The starting design was a 78-residue minibinder set against UPF0735 ACT domain-containing protein B4064_1433, from Bacillales.

Target sequence: MHGSEQFYLIQGDVLPISIRKTLEVKRLLDAGNVKTIHDAVEQVGISRSVYYKFKDKIFPFNAATFQKVITISLLLEHRPGILSKVLQFVADKEGNVITINQSIPLQGIANVVLSMDTANMRLTTTEFLEELLQVDGVNRAVVVGQS

Starting binder: SPPEMEVRMDDTPPVRAALRNFDFDGHLAGLLKAIKGVKRVVIDIRRRGDYVDVNVELQDDRGFWHPIHLTLRVPPPQ

In silico complex, binder last:
Amino acid sequence: MHGSEQFYLIQGDVLPISIRKTLEVKRLLDAGNVKTIHDAVEQVGISRSVYYKFKDKIFPFNAATFQKVITISLLLEHRPGILSKVLQFVADKEGNVITINQSIPLQGIANVVLSMDTANMRLTTTEFLEELLQVDGVNRAVVVGQS
Amino acid sequence: SPPEMEVRMDDTPPVRAALRNFDFDGHLAGLLKAIKGVKRVVIDIRRRGDYVDVNVELQDDRGFWHPIHLTLRVPPPQ
């Protein structure tokens, strides 16, 4: 039973070679590059015994598989269609909106706080903001929170 | 299939003008594209002096509610 042991997050470069090879076997099987455990462990160069020893105890950490919510503060021109263009941009980049709060517009500028799920987005956050700033009517876009 | 819609609003000409000047219909369409799996939408629109508070709650197919709040300005009289 695995329920009594604690999990830790560890950089891969400090892992023993047998554990790194176990992760490689898991990667090949998940990608569909090999169809059997026998072929995968043979290709990687560990025994089936080593693979089964570690397979349920070690997992790849991938930033793209951890759901990440970002919160963005926007200064938008307060005119028809601007926020709708921002929403279309988010949808086109496969972001998923969680919440929006638009404060009282002042002098033709609206402050908008938008939270979104980035789990399915191909762009990095930096790339997303750079492209978002190209959208007509977006005067400022900064990340103010991540979780 | 389109989501179920419930709308409660202060249905007056100034409120309708604020929604039109903002392009609320376009905004709602954008929300439905930017939030996955929306099955229910509840809209509550209330006038507060020179402002309109627009609250849109969208429920997705996992049961989670997405709160959207906008403050709009009532346009000046014609």

The binder's fourth strand ran along a target strand, with binder Pro67, His69 and Thr71 making backbone hydrogen bonds to target Ile100 and Gln102. Beside this pairing, two binder helices met a target helix, placing Phe22 and His27 against target Leu83, and Leu31 and Ala34 against target Leu87. Throughout, residues numbered 78 or higher are the target's.

All structures here were predicted, and each effect was computed from the modelled interface rather than measured. Every variant was built on and compared with the current lead, initially the starting design.

## Variant 1: positions 35 and 73

Ile35 to Thr with Arg73 to Ile was predicted to stabilize the complex. On the fourth strand, Arg73 had hydrogen-bonded to the backbone of target Pro105, whereas isoleucine packed against that residue, plausibly suiting its nonpolar ring. In the loop after the second helix, threonine only grazed target Val97, where Ile35 had packed. Neither substitution could be credited alone, and both were carried into the current lead.

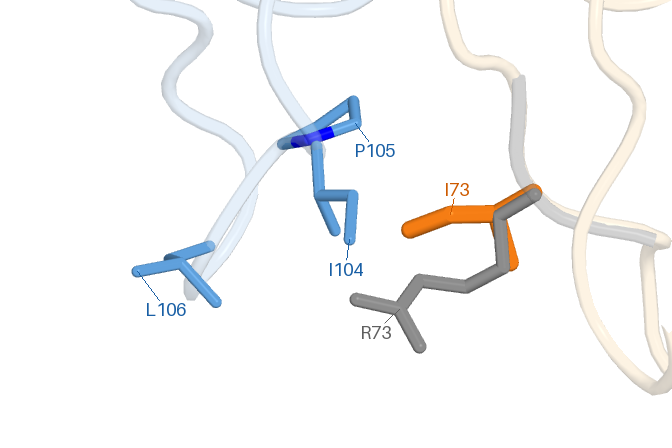
Arg73 to Ile, with the old side chain gray, the new one orange, and target Ile104, Pro105 and Leu106 blue. These views use one predicted model apiece and draw its polar contacts as dashes; the discussion ignores those that don't recur across predictions.

## Variant 2: positions 22 and 36

Phe22 to Tyr and Lys36 to Glu were predicted to destabilize the complex. Tyrosine kept target His78 but exchanged Leu83 for a hydrogen bond to Gln102, while the loop glutamate added one to target Asn120. The new polar bonds may not have repaid the lost hydrophobic packing.

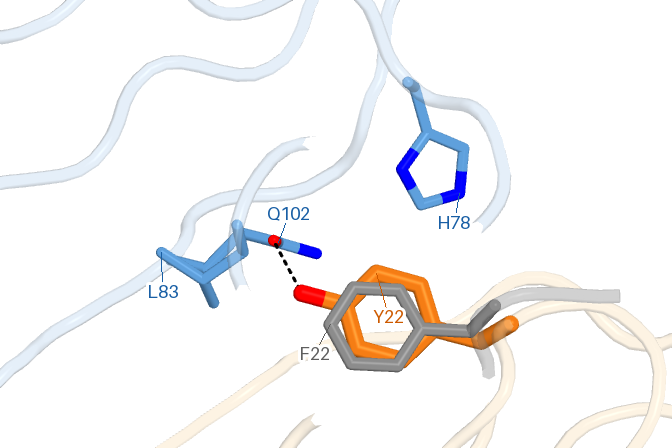
Phe22 to Tyr beside target His78, Leu83 and Gln102.

## Variant 3: positions 33 and 72

The prediction for Lys33 to Arg with Leu72 to Val was a less stable complex. On the second helix, arginine kept the hydrogen bond to target Gln88 and added packing. The shorter valine gave up the strand's faint contacts with target His78 and Gln102, and binder Phe22 left Leu83, perhaps the costlier loss.

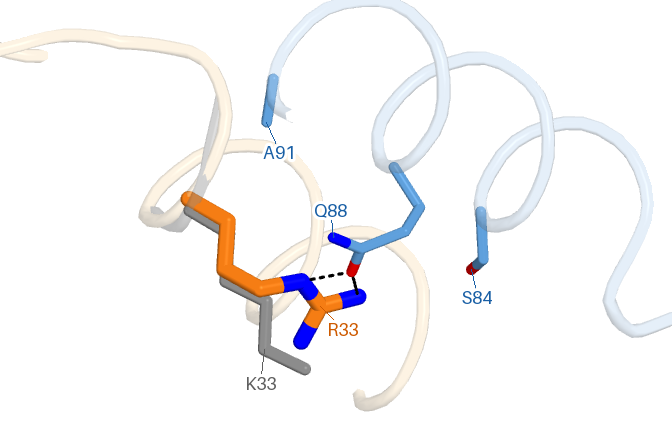
Lys33 to Arg near target Ser84, Gln88 and Ala91, with the old binder laid onto the new pose.

## Variant 4: positions 21 and 51

Asn21 to Val with Tyr51 to Met was predicted to destabilize the complex strongly. Position 21, on the first helix, lost only a glancing contact with target Arg79. On the third strand, methionine lay against target Ile104 as tyrosine had. These small changes did not explain so large an effect.

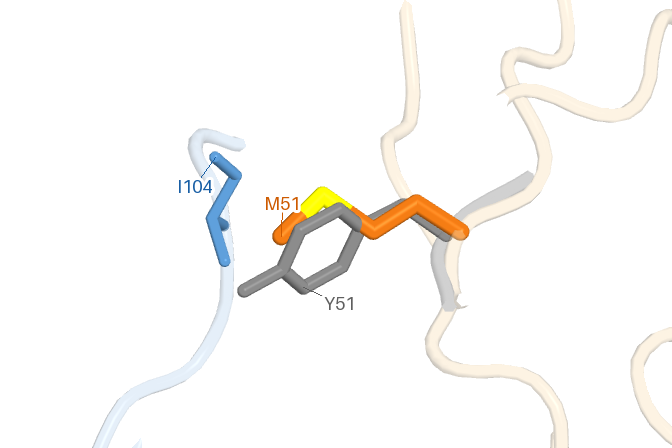
Tyr51 to Met beside target Ile104.

## Variant 5: positions 26 and 70

Gly26 to Tyr and Leu70 to Tyr brought a large predicted destabilization. Tyr26, on the second helix, packed against target Ser84, and Tyr70 reached from the fourth strand to Leu83 as well as Gln102. Meanwhile binder Phe22 lost target His78 and Leu83, and Asp23 lost Pro80, suggesting that the added bulk displaced existing packing.

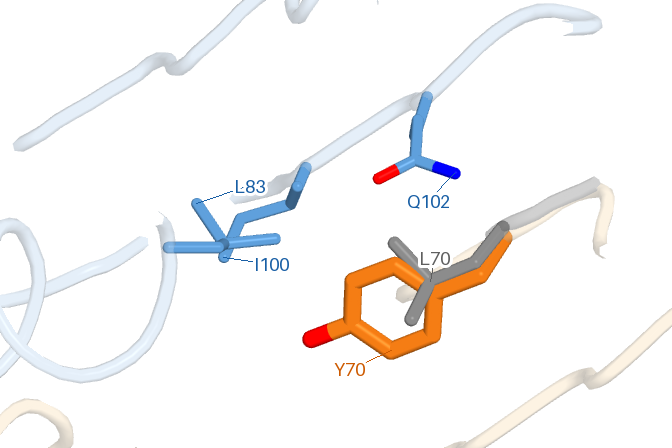
Leu70 to Tyr among target Leu83, Ile100 and Gln102.

## Variant 6: positions 33 and 35

Together, Lys33 to Arg and Thr35 to Val were predicted to destabilize the complex. Arginine again added packing against target Gln88, and valine restored the loop's hydrophobic contact with Val97. Between them, binder Ala34 shifted from target Val90 back to Val97, possibly a less favorable seating of the helix.

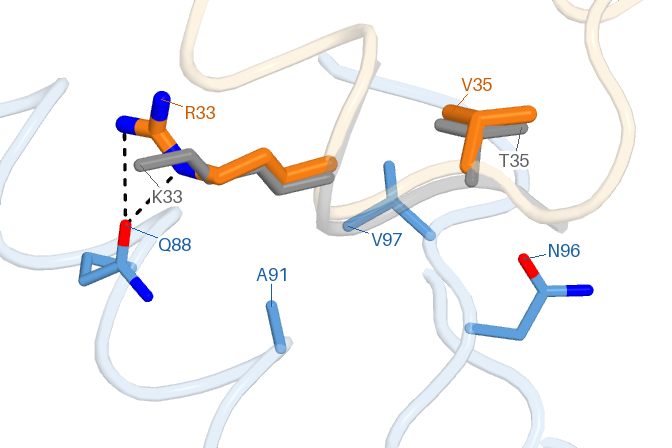
Lys33 to Arg and Thr35 to Val with target Gln88, Ala91, Asn96 and Val97.

## Variant 7: positions 33 and 68

Lys33 to Val with Ile68 to Lys was predicted to destabilize the complex severely, and the binder could not be placed reliably. Valine could not reproduce the side-chain hydrogen bond to target Gln88, and lysine put a charge where Ile68 had covered target Thr99 and Ile100. Either could have been responsible.

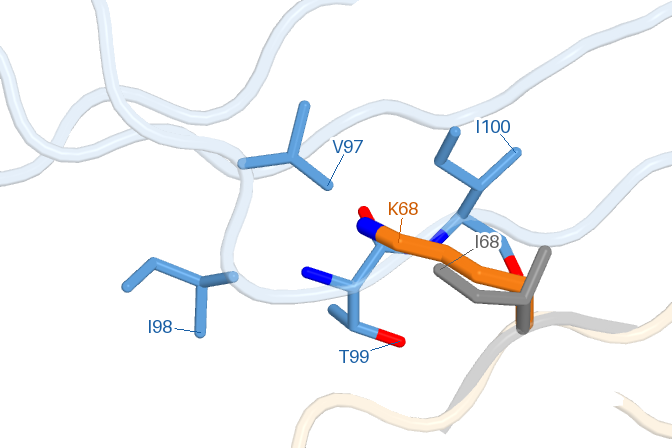
Ile68 to Lys laid onto the earlier pose, with target Val97, Ile98, Thr99 and Ile100.

## Variant 8: positions 34 and 71

For Ala34 to Met with Thr71 to Ile, the computed complex was far less stable and its arrangement uncertain. Ala34 had nestled against target Leu87, Val90 and Ala91 while its backbone bonded to Val97, so methionine may have been too large. Isoleucine also removed a hydroxyl from the paired strand near target Ile104.

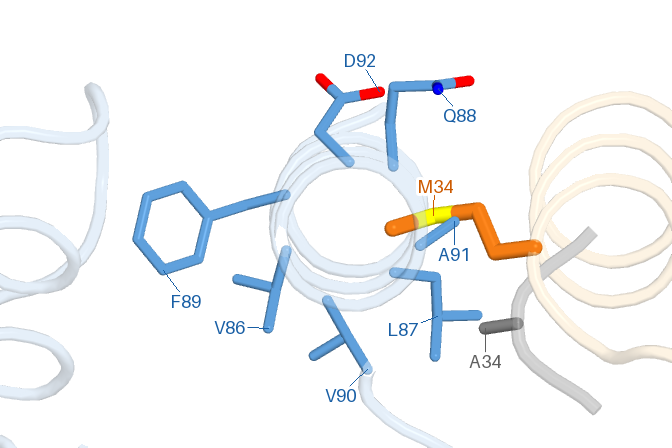
Ala34 to Met laid onto the earlier pose, beside target Val86 through Asp92.

## Variant 9: positions 23 and 70

Asp23 to Glu and Leu70 to Lys were predicted to destabilize the complex greatly, leaving no trustworthy geometry. Loop residue Asp23 had rested on target Pro80, and Leu70 on Gln102. Glutamate preserved the charge, so a lysine near hydrophobic target Leu83 seemed the likelier problem, though it was not tested alone.

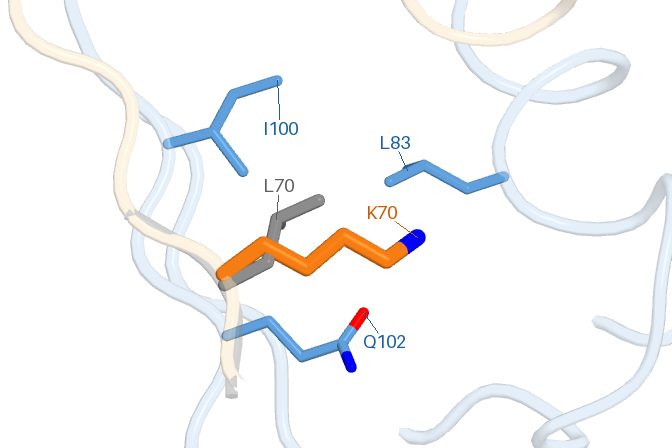
Leu70 to Lys with target Leu83, Ile100 and Gln102.

## Variant 10: positions 35 and 70

A large destabilization was predicted for Thr35 to Asn with Leu70 to Tyr. Thr35 had only skimmed target Asn96 and Val97, and the new placement was too uncertain to read. This second poor result with Tyr70 suggested that a bulky ring with a polar tip fitted badly beside target Gln102.

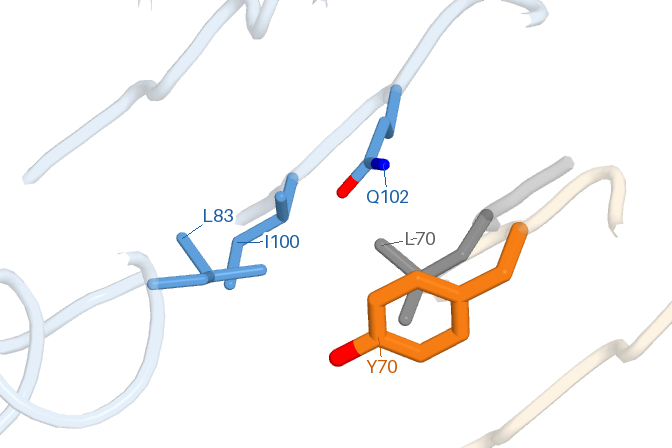
Leu70 to Tyr near target Leu83, Ile100 and Gln102.

## Variant 11: positions 51 and 70

Tyr51 to Phe with Leu70 to Pro was predicted to destabilize the complex sharply, with no dependable binding mode. Phenylalanine retained the ring that had met target Ile104. Proline, lacking an amide hydrogen and restricting the backbone, may have distorted the strand between binder His69 and Thr71, both previously bonded to target Gln102.

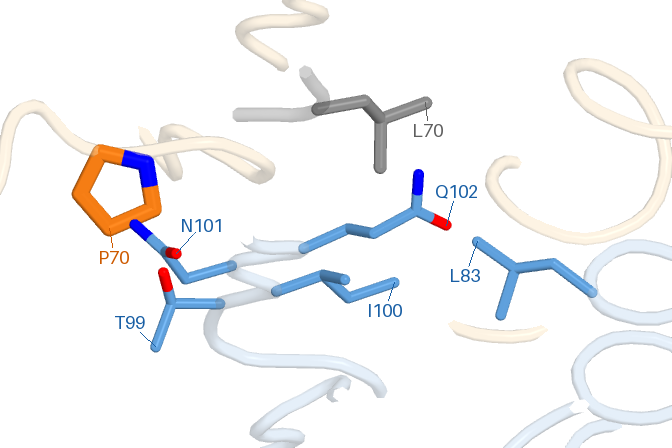
Leu70 to Pro laid onto the earlier pose, with target Leu83 and Thr99 through Gln102.

## Variant 12: positions 23 and 36

Asp23 to Leu and Lys36 to Arg left predicted stability essentially unchanged. Arginine kept target Asn96 and added a hydrogen bond to the Glu94 backbone, while leucine let go of Pro80. Binder Phe22 lost target His78 and Leu83, but Leu70 picked up Leu83. Gains and losses may have cancelled, and the current lead stayed.

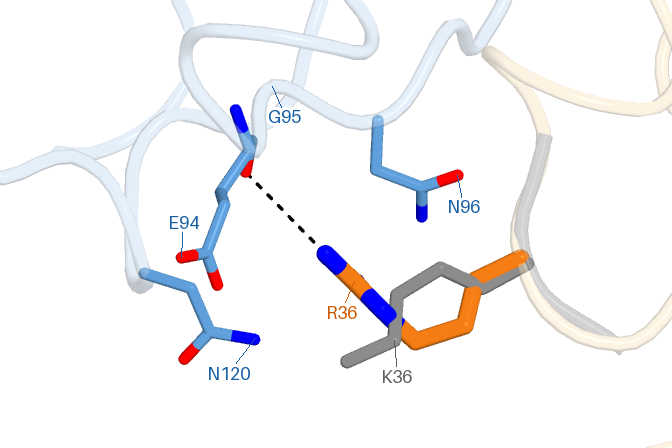
Lys36 to Arg with target Glu94, Gly95, Asn96 and Asn120.

## Variant 13: positions 70 and 73

Leu70 to Val with Ile73 to Pro was predicted to stabilize the complex. Valine, whose branched side chain favors strands, still packed against target Gln102. Proline, just beyond the paired segment, kept target Pro105 and added His78. Binder Phe22 left His78 and formed a backbone hydrogen bond with target Gly81, which Asp23 also contacted, suggesting a closer fit to that loop. This variant became the current lead, carrying both substitutions.

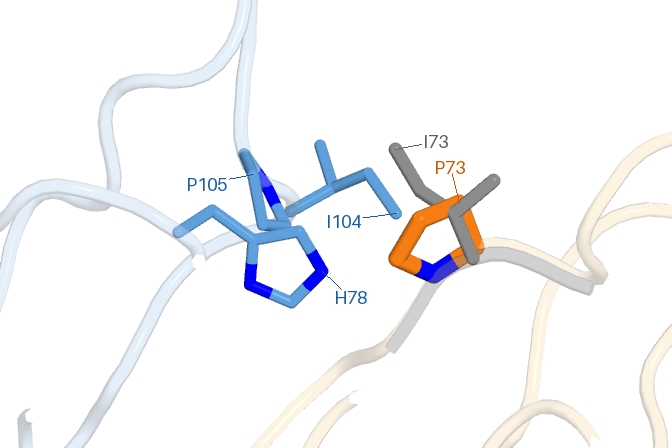
Ile73 to Pro beside target His78, Ile104 and Pro105.

## Variant 14: positions 30 and 51

Gly30 to Asn and Tyr51 to Ile strongly destabilized the predicted complex. Where glycine had brushed target Leu87 from the second helix, asparagine packed against Leu87 and Gln88 and hydrogen-bonded to Ser84. Yet the Gly81 contacts vanished and binder Ala34 lost Leu87, as though the helices had been wedged apart. Ile51 kept target Ile104, although losing the aromatic ring may also have mattered.

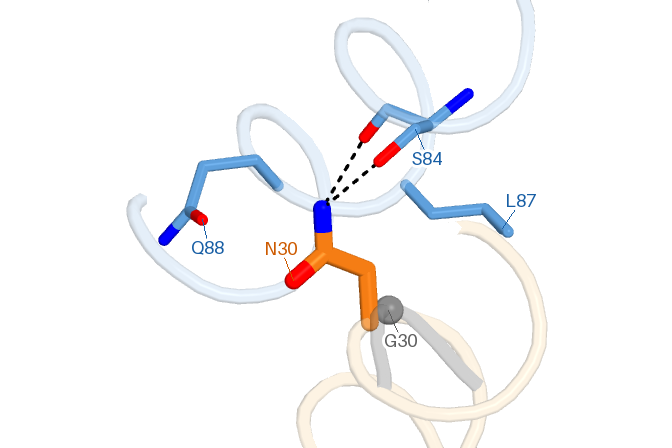
Gly30 to Asn with target Ser84, Leu87 and Gln88.

## Variant 15: positions 70 and 73

Val70 to Ser with Pro73 to Ser was predicted to destabilize the complex greatly. Ser70 still met target Gln102, but Ser73 lost His78 and scarcely reached Pro105, and the backbone bond to Gly81 disappeared. Two small polar residues probably offered too little nonpolar surface and rigidity.

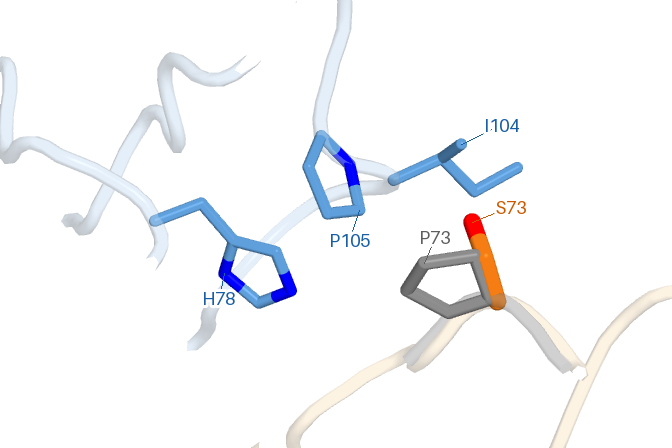
Pro73 to Ser near target His78, Ile104 and Pro105.

## Variant 16: positions 33 and 70

Lys33 to Asp and Val70 to Phe lowered the predicted stability. Position 33 made only marginal contact with target Gln88 and Ala91, before and after. Phe70 reached target Leu83, while binder Phe22 lost both Leu83 and its bond to Gly81, as if the two rings competed for space.

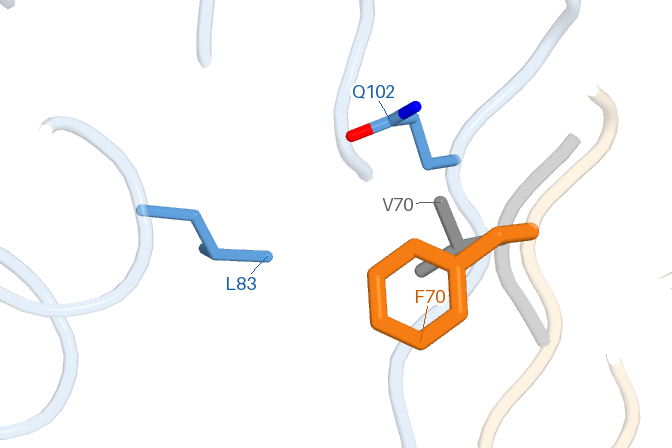
Val70 to Phe beside target Leu83 and Gln102.

## The resulting design

Variant 13 was the best overall, with a complex predicted to be far more stable than the starting one. Its net substitutions were Ile35 to Thr, Leu70 to Val and Arg73 to Pro.

Final binder: SPPEMEVRMDDTPPVRAALRNFDFDGHLAGLLKATKGVKRVVIDIRRRGDYVDVNVELQDDRGFWHPIHVTLPVPPPQ

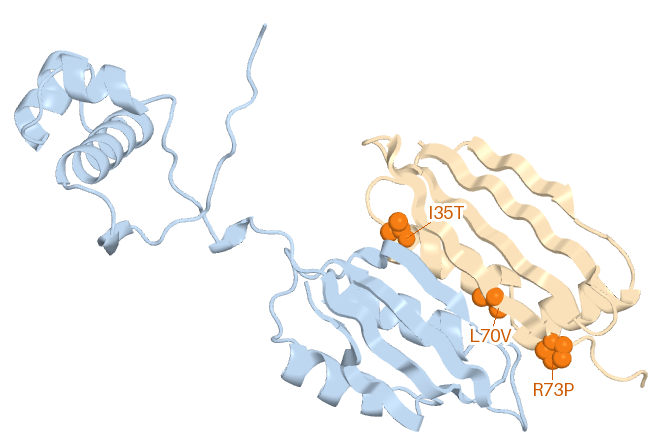
The whole final complex, with the target pale blue, the binder pale orange, and side chains that differ from the start as orange spheres.

## What this target wants

Substitutions always came in pairs, so preferences at single positions remain inferences. The predictions favored a regular strand at binder positions 67 to 71, paired with target Ile100 and Gln102. They favored hydrophobic Ile68, a modest aliphatic residue such as valine at 70, and a nonpolar residue at 73, with proline meeting both target His78 and Pro105.

Along the target helix, they favored Phe22 against Leu83 and very small residues at binder positions 30 and 34. The best design also had Thr35 in the loop and retained Lys33 and Tyr51, the latter against target Ile104.

The predictions disfavored variants with aromatics, lysine, serine or proline at 70, lysine at 68, or extra bulk at 26, 30 or 34. New side-chain contacts generally brought no predicted benefit when existing packing against target Leu83 or Leu87 was lost.